Student: The nanobody covers a mostly helical surface of N-acetylmuramoyl-L-alanine amidase, with loops alongside. Both chains are numbered sequentially, with no antibody numbering scheme.

The target is: MTKQNFLIILGTAHLATTPGKCSPDKSLCEYQYSRSRINGIAGKLKKLGYNVVIDMVDSHPNASIKSSSPKTEQSRELQYRCKVVNDLCKRYGNSNCIYVSLHVDAAGSGSQWMNAGGWTAYTSKGKTKADTLAECLYDAAEVHLKSYAAYMEERKKLGMYSKAQKPFRTDTTDGDRDKEVDFYVLAHTACPAVLTENLFQDSKADVDFLLSNEGKEAIENLHVDGIRKYIDAL

The starting nanobody is: QVQLVESGGGMVQPGGSLRLSCAASGFTIRGYTSSWVRRAPGKGPEWVSTIFHGNGDTNYADSVKGRFTISRDNAKNTLYLQMNSLKPEDTALYYCAAVGAFPRKQHWGQGTQVTVSS

The predicted pose of the binder on its target:
């Protein structure tokens, strides 16, 4: 597989109008954080010679997405993203594309700091290549988030994480209905697709890490290295 | 020199109240997320309460919720823990801690003893 024949499609998270997608103090809003990291990831991948497209750069809904109902607006946004991805998959071929969507998790409504944390990736059911891509991203996350794992253990002493919290999570049974909506892009895109949940926007310790220079580099580099590992193995 | 010094501990009967203080020097407590952590005899550390820098939100362990109140006085550079309706199981050495934003600035006090017994 040559770089010229492969397309990396990067997904931003939400819109500026999506409610409840900020830290309690608004120091981190997911739509801004995701777009900032995606721009950095895209720049790094392009510098390495990859073809990269971002599904939705603009943080505001266009006329076909806009709705006074936040639920309707979110549904239209996700349908729009899937159309962008699938049109590209038609042009390049499904096996010559991947989709990686970058999100930040939430344990609650965004009104208060919570004690959940950690990194996770989700795939659609029954897609072996998506599972392989996710494994590559987990491998890269374990490298780039090693200092985060130690940091989490120290912050548990201060109640900033639950005692049982792990830095890398594989449990998808948390029952978050917002995750089910975001999983729409995993189920309705034609190429291998992964959604990463990059720590928690309502964890003070996670937000402090994410906003640090080391945290920003770690999130970008785990995606770059995980994606490269996947493509190199094809 | 960065220092946290707890005070206000002592002996009290069940149902009583105490207010712990934690005076910070060498840094401004306003910029730090601050916590109370306790260690009962023969037990590991148990988190009690946190007040977050920025908006000043607070969180409490379930065992103390409704009885304890964490607060800070930025002008005095001091963290407080108001402990009401004290129980024998609240007997512990109480530490204050302050953490800055990443990377990993933690400051701990030496602790103040609270003893709740008849």
């Amino acid at each position: 597989m040559t770089k010229q024949n492969f397309l990396i499609i990067l997904g931003t998270a939400h819109l500026a109008t999506t409610p409840g997608k900020c830290s309690p103090d608004k120091s981190l809003c997911e739509y801004q954080y995701s777009r900032s990291r995606i721009n950095g990831i895209a720049g790094k991948l392009k510098k390495l010679g990859y073809n990269v497209v971002i599904d939705m750069v603009d943080s505001h809904p266009n006329a076909s997405i806009k709705s006074s109902s936040p639920k309707t607006e979110q549904s239209r946004e996700l349908q729009y993203r899937c159309k962008v991805v699938n049109d590209l998959c038609k042009r390049y071929g499904n096996s010559n594309c991947i989709y990686v969507s970058l999100h930040v998790d939430a344990a609650g409504s965004g009104s208060q700091w919570m004690n959940a944390g950690g990194w996770t990736a989700y795939t659609s059911k029954g897609k072996t290549k998506a599972d392989t891509l996710a494994e590559c991203l987990y491998d890269a996350a374990e490298v780039h988030l090693k200092s985060y794992a130690a940091y989490m253990e120290e912050r548990k002493k201060l109640g900033m994480y639950s005692k049982a919290q792990k830095p890398f999570r594989t449990d998808t049974t948390d029952g978050d209905r917002d995750k089910e909506v975001d999983f729409y892009v995993l189920a309705h895109t034609a190429c291998p697709a992964v959604l990463t949940e990059n720590l928690f926007q309502d964890s003070k310790a996670d937000v402090d890490f994410l906003l640090s220079n080391e945290g920003k580099e770690a999130i970008e580099n785990l995606h770059v290295d995980g994606i490269r590992k996947y493509i190199d193995a094809l | 020199q960065v220092q946290l010094v707890e005070s206000g501990g002592g002996m009290v009967q069940p149902g009583g109240s105490l207010r712990l203080s934690c005076a910070a020097s060498g840094f401004t407590i306003r910029g730090y997320t601050s916590s109370w952590v306790r260690r009962a005899p023969g037990k590991g550390p148990e988190w009690v309460s946190t007040i977050f820098h920025g908006n000043g939100d607070t969180n409490y362990a379930d065992s103390v919720k409704g009885r304890f109140t964490i607060s800070r006085d930025n002008a005095k550079n001091t963290l407080y823990l108001q402990m009401n309706s004290l129980k024998p199981e609240d007997t512990a050495l109480y530490y204050c801690a302050a953490v800055g934003a990443f990377p990993r600035k933690q400051h701990w006090g030496q602790g103040t003893q609270v003893t709740v017994s008849s």

How do they meet?

Tutor: The structures and outcomes here are all computed predictions, untested by experiment. The binder's Ser35, Trp47 and Thr50 hydrogen-bond to the backbone of target Leu158, while its Val99 and Trp108 lie against that leucine. Binder Thr33 and Phe52 meet target Met160, and binder Phe102 reaches target Tyr151, Phe209 and Glu214. Each design is compared with the template, the best so far, beginning with this one.

Student: Up, down or flat: binding after F52V with V99D?

Tutor: Down, by prediction. In the template, Phe52 in CDR2 spans target Trp113, Met160 and Lys204, and Val99 in CDR3 rests against target Arg155 and Leu158. The variant has no reliable placement, so its contacts are unknown. Valine may be too short at 52, or aspartate too polar beside a leucine.

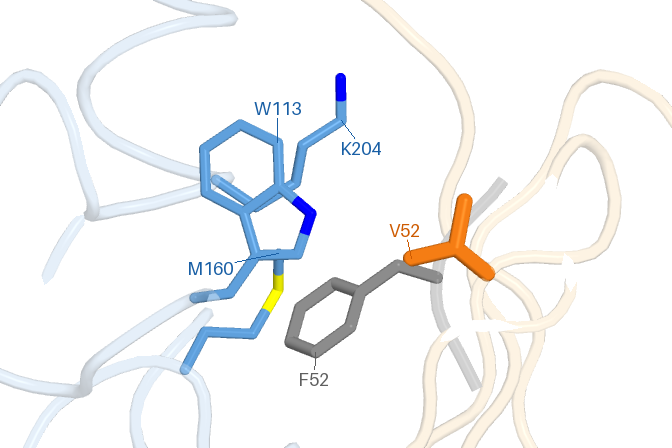
F52V overlaid on the template's pose, with the old side chain gray, the new one orange, and target Trp113, Met160 and Lys204 blue. Here and below, any dashes link polar atoms that lie close in one sampled model; a bond that most other predictions lack is treated as absent in the text.

Student: Would you keep the N55G variant or drop it?

Tutor: Drop it; predicted binding suffers. Asn55 in CDR2 only grazes target Pro24 and Trp113, and the variant cannot be placed with confidence, so contacts explain little. Glycine might make this loop too flexible.

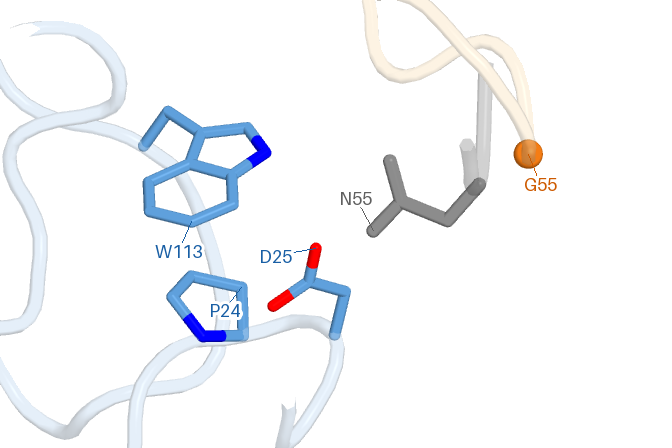
N55G on the template's pose, with target Pro24, Asp25 and Trp113.

Student: Predict the effect of V99K with R104Y on complex formation.

Tutor: It is predicted to be disfavoured. Lysine puts a charge where valine met target Arg155 and Leu158, and the arginine may repel it. Binder Arg104, also in CDR3, only brushes Arg155, but with no dependable model of this complex, the tyrosine could share the blame.

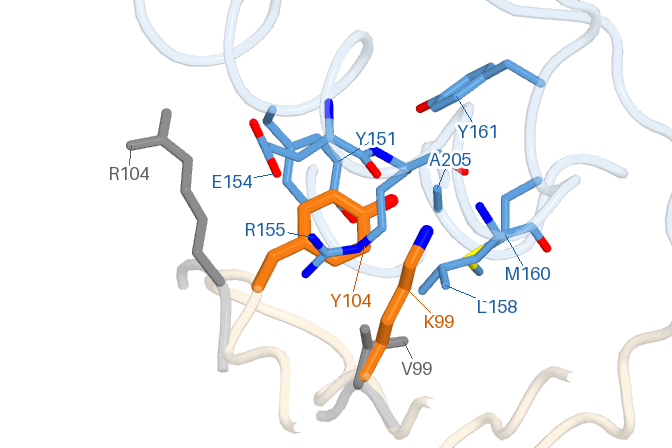
V99K and R104Y on the template's pose, with target residues including Glu154, Arg155 and Leu158.

Student: Is T33I with R104K an upgrade or a downgrade?

Tutor: A predicted downgrade. Thr33 in CDR1 leans against target Met160, and isoleucine replaces its hydroxyl with more hydrocarbon. Lysine keeps the charge at 104, near target Arg155. Both changes look mild, but the new arrangement is uncertain and their effects cannot be separated.

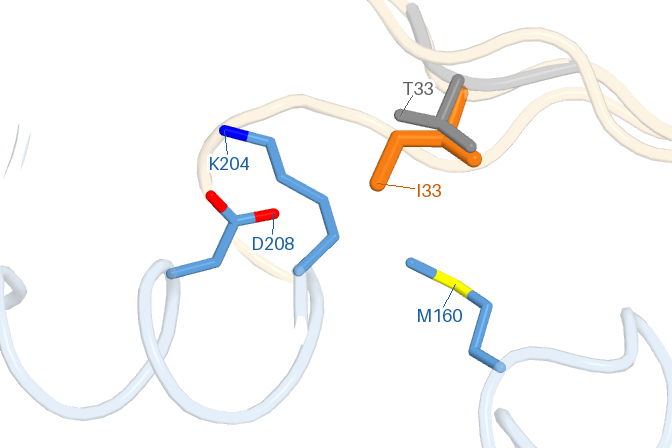
T33I on the template's pose, with target Met160, Lys204 and Asp208.

Student: Does binding go up, down or stay flat after G100A?

Tutor: It is expected to go down. Gly100 in CDR3 hardly reaches target Arg155, and the alanine variant yields no trustworthy contacts. Perhaps the loop needs a backbone shape that glycine adopts more easily.

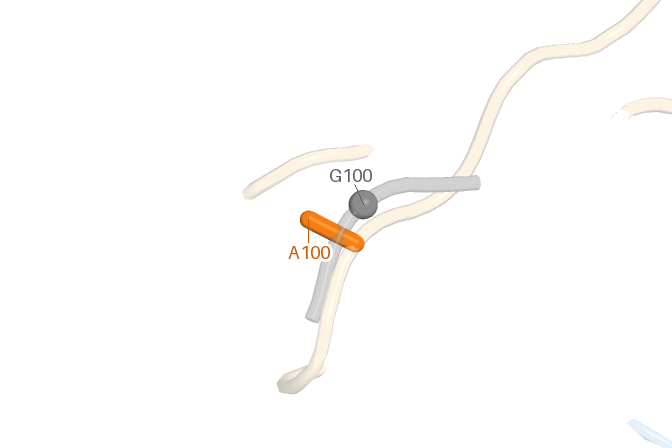
G100A in close-up, with no target residue near enough to draw.

Student: Keep or drop V99Y with F102S?

Tutor: Drop it; modelled binding weakens. Serine removes the CDR3 ring that lies against target Tyr151, Phe209 and Glu214, while tyrosine may crowd valine's place by target Arg155 and Leu158. Either could be why no clear binding position emerges.

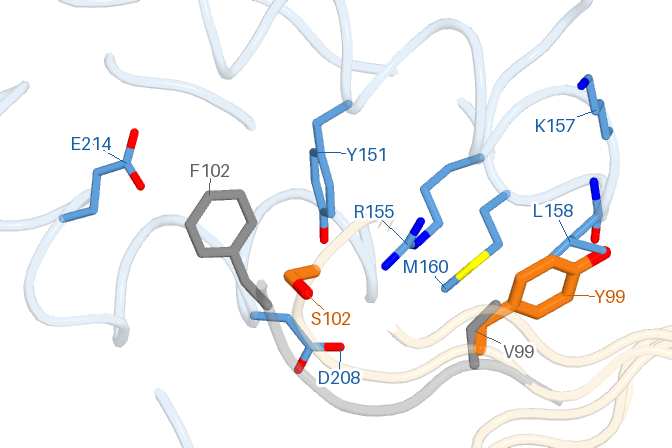
V99Y and F102S on the template's pose, with target residues including Tyr151, Arg155, Leu158 and Glu214.

Student: What does F52S alone do to complex formation?

Tutor: The prediction disfavours it. Phenylalanine bridges target Trp113, Met160 and Lys204, all of which offer nonpolar surface. The variant's placement is unresolved, but a small, polar serine probably cannot cover that patch.

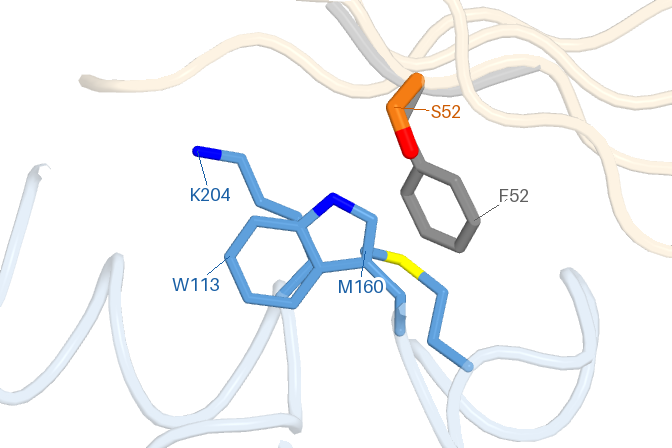
F52S on the template's pose, with target Trp113, Met160 and Lys204.

Student: Upgrade or downgrade for T33E?

Tutor: A downgrade in computed binding. A long, charged side chain replaces the compact threonine beside target Met160. It may fit poorly there, though there is no reliable structure to show it. The starting design remains the template.

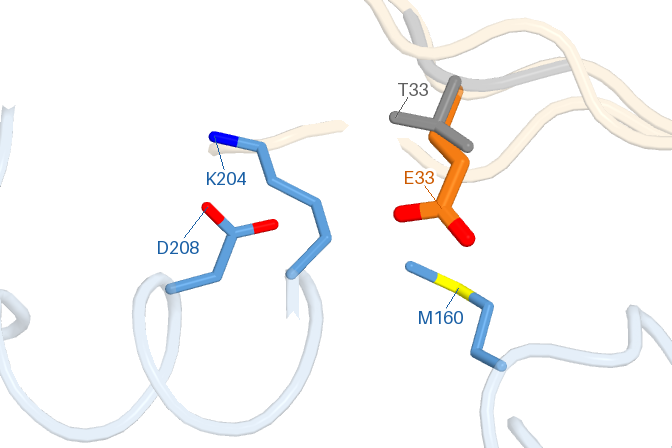
T33E on the template's pose, with target Met160, Lys204 and Asp208.

Student: Up, down or flat after A101G?

Tutor: Up, by a large predicted margin. Ala101 in CDR3 sits against target Asp208, whereas glycine only skims Asp208 and Arg155. The gains appear nearby: binder Phe102 now meets Asp208, and binder Gln106 hydrogen-bonds to the backbone of target Glu154 and rests against Leu158. Removing the methyl group plausibly lets the loop settle more snugly. This design becomes the template.

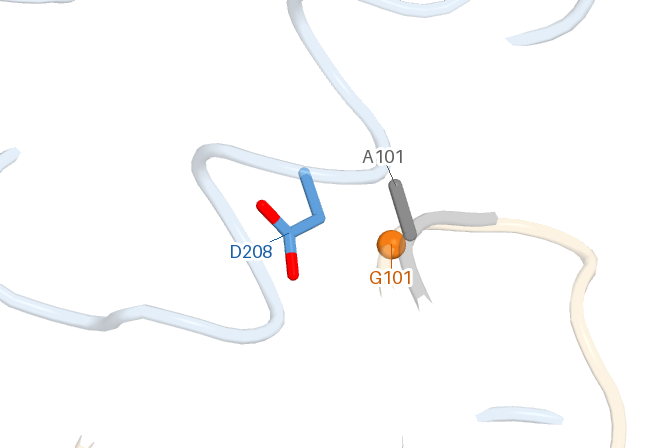
A101G beside target Asp208.

Student: Would you keep Q106W on that template?

Tutor: Drop it; predicted binding suffers badly. Glutamine engages the backbone of target Glu154 and lies beside Leu158. Tryptophan's rigid double ring may be too large for that space, although the variant cannot be positioned reliably.

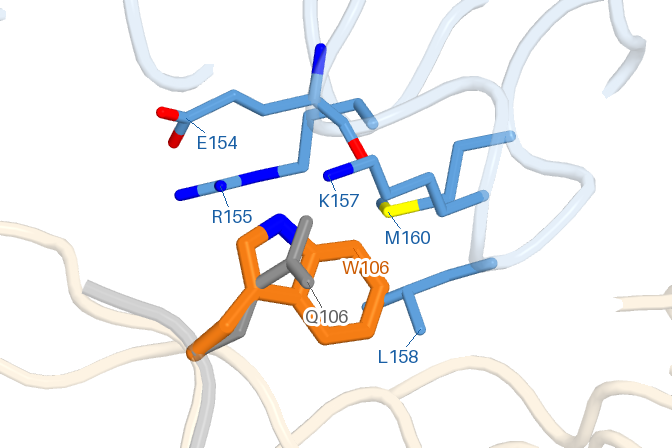
Q106W on the template's pose, with target residues including Glu154, Lys157 and Leu158.

Student: How does complex formation fare with N55T and Q106K?

Tutor: It is predicted to be strongly disfavoured. Binder Asn55 has only glancing contact with target Pro24, Ser111 and Trp113, while Gln106 engages target Glu154 and Leu158. Lysine could be repelled by target Arg155 and Lys157, or branched threonine could disturb CDR2. No credible arrangement is available to decide.

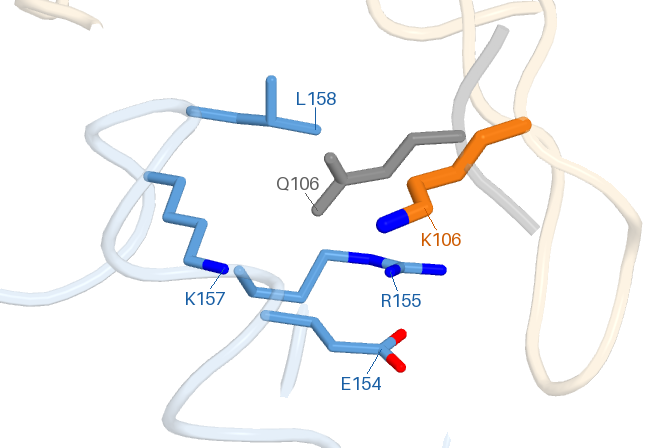
Q106K with target Glu154, Arg155, Lys157 and Leu158.

Student: Is D57N with F102R an upgrade or a downgrade?

Tutor: A large downgrade, as modelled. Asp57 in CDR2 lies along target Gln112 and Trp113 and hydrogen-bonds to the latter's backbone. Binder Phe102 nestles among target Tyr151, Asp208, Phe209, Ser212 and Glu214. Despite the acids there, arginine may be a poor substitute for a ring among aromatic neighbours. The new contacts are unknown, however, and losing the charge at 57 may also matter.

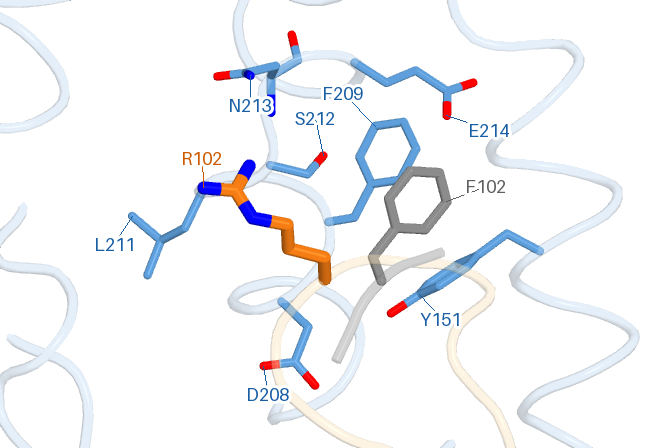
F102R with target residues including Tyr151, Asp208, Phe209 and Glu214.

Student: And binding after S35T: up, down or flat?

Tutor: Sharply down in the prediction. Threonine still touches target Leu158 from CDR1, but serine's hydrogen bond to its backbone is gone. Binder Phe102 also loses target Asp208 and Ser212, and binder Gln106 loses its bond to target Glu154. A new bond from the binder's Gly100 backbone to target Arg155 does not compensate. One extra methyl group in a tight spot seems to shift the wider interface.

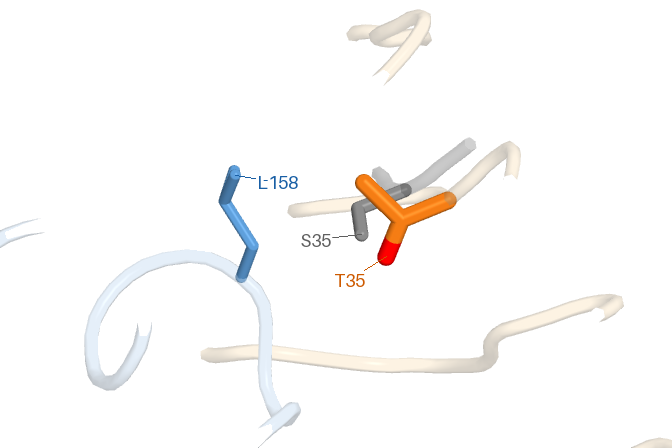
S35T beside target Leu158.

Student: Keep T33Y or drop it?

Tutor: Drop it; computed binding falls steeply. A bulky ring replaces the threonine against target Met160, and no convincing complex results. With glutamate also faring worse here, I infer that the position has little spare room.

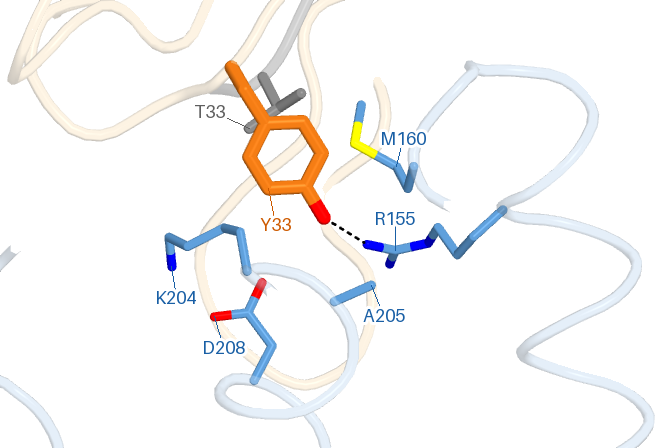
T33Y with target residues including Met160, Lys204 and Asp208.

Student: Predict the effect of Q106I on complex formation.

Tutor: It is predicted to be favoured. Isoleucine gives up glutamine's hydrogen bond to the backbone of target Glu154, but fits against both Glu154 and Leu158. The binder's framework Trp108 also regains a contact with target Lys157 seen in the starting design. A moderately sized nonpolar side chain apparently repays the lost bond, where tryptophan may be too bulky. Q106I joins A101G in the template.

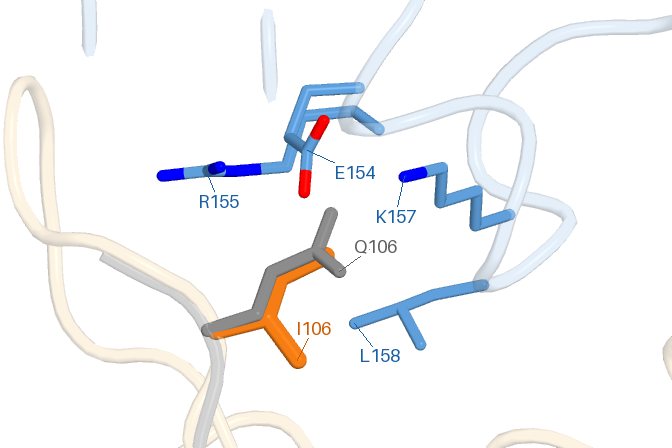
Q106I with target Glu154, Arg155, Lys157 and Leu158.

Student: Is H53G with R104G an upgrade or a downgrade?

Tutor: An upgrade in predicted binding. His53 in CDR2 rests against target Lys204, which glycine scarcely reaches. Binder position 104 hydrogen-bonds to target Arg155 through its own backbone both before and after, and the binder's Gly101 backbone now bonds to Arg155 too. Removing the binder's arginine may ease repulsion or free the loop, but neither change appears alone, so neither gets the credit. Both enter the template.

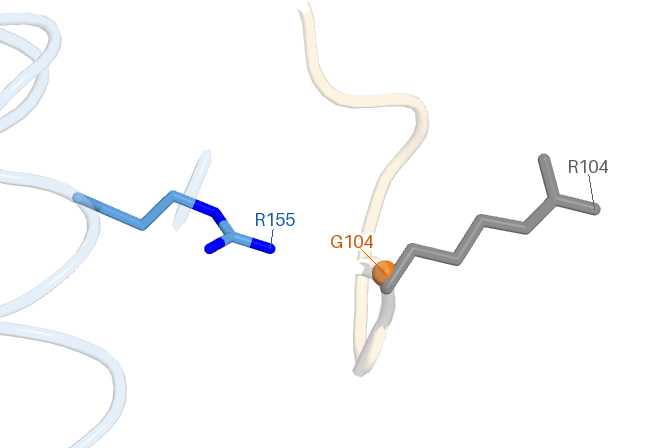
R104G beside target Arg155.

Student: Up, down or flat after F52M?

Tutor: About flat, as computed. Methionine keeps phenylalanine's contacts with target Trp113 and Lys204 but loses Met160. A sizeable nonpolar side chain seems to suffice, where serine does not. The template keeps Phe52.

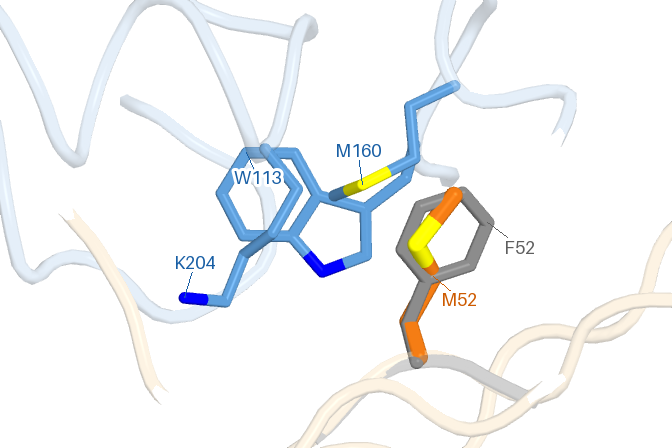
F52M with target Trp113, Met160 and Lys204.

Student: Which design ranks best overall?

Tutor: The one carrying H53G, A101G, R104G and Q106I. Its predicted binding is far better than the start's, and its interface is modelled with confidence.

Its sequence is: QVQLVESGGGMVQPGGSLRLSCAASGFTIRGYTSSWVRRAPGKGPEWVSTIFGGNGDTNYADSVKGRFTISRDNAKNTLYLQMNSLKPEDTALYYCAAVGGFPGKIHWGQGTQVTVSS

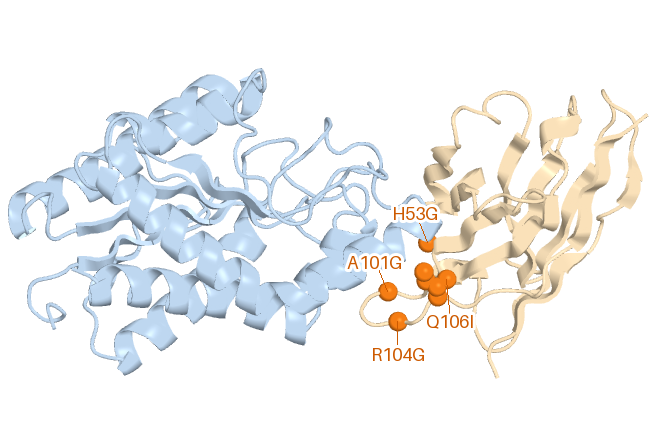
The whole final complex, with the target pale blue, the binder pale orange and the side chains that differ from the start as orange spheres.

Student: So what does this target want from a binder?

Tutor: The predictions favour a close fit around target Leu158, with hydrogen bonds to its backbone from binder Ser35, Trp47 and Thr50, and modest nonpolar side chains, Val99 and Ile106, against it. They favour phenylalanine or methionine at binder 52 for target Trp113 and Lys204. The best design also retains Asp57 by target Trp113 and aromatic Phe102 by target Tyr151 and Phe209, though these, like Val99, are only changed in pairs.

In CDR3, the predictions favour glycine at 100 and 101, with the loop's backbone bonding to target Arg155. Glycines at binder 53 and 104 are favoured together. On the binder, they argue against threonine at 35, long or bulky residues at 33, serine at 52, glycine at 55 and tryptophan at 106, and more tentatively against charge or bulk at 99 and losing the ring at 102.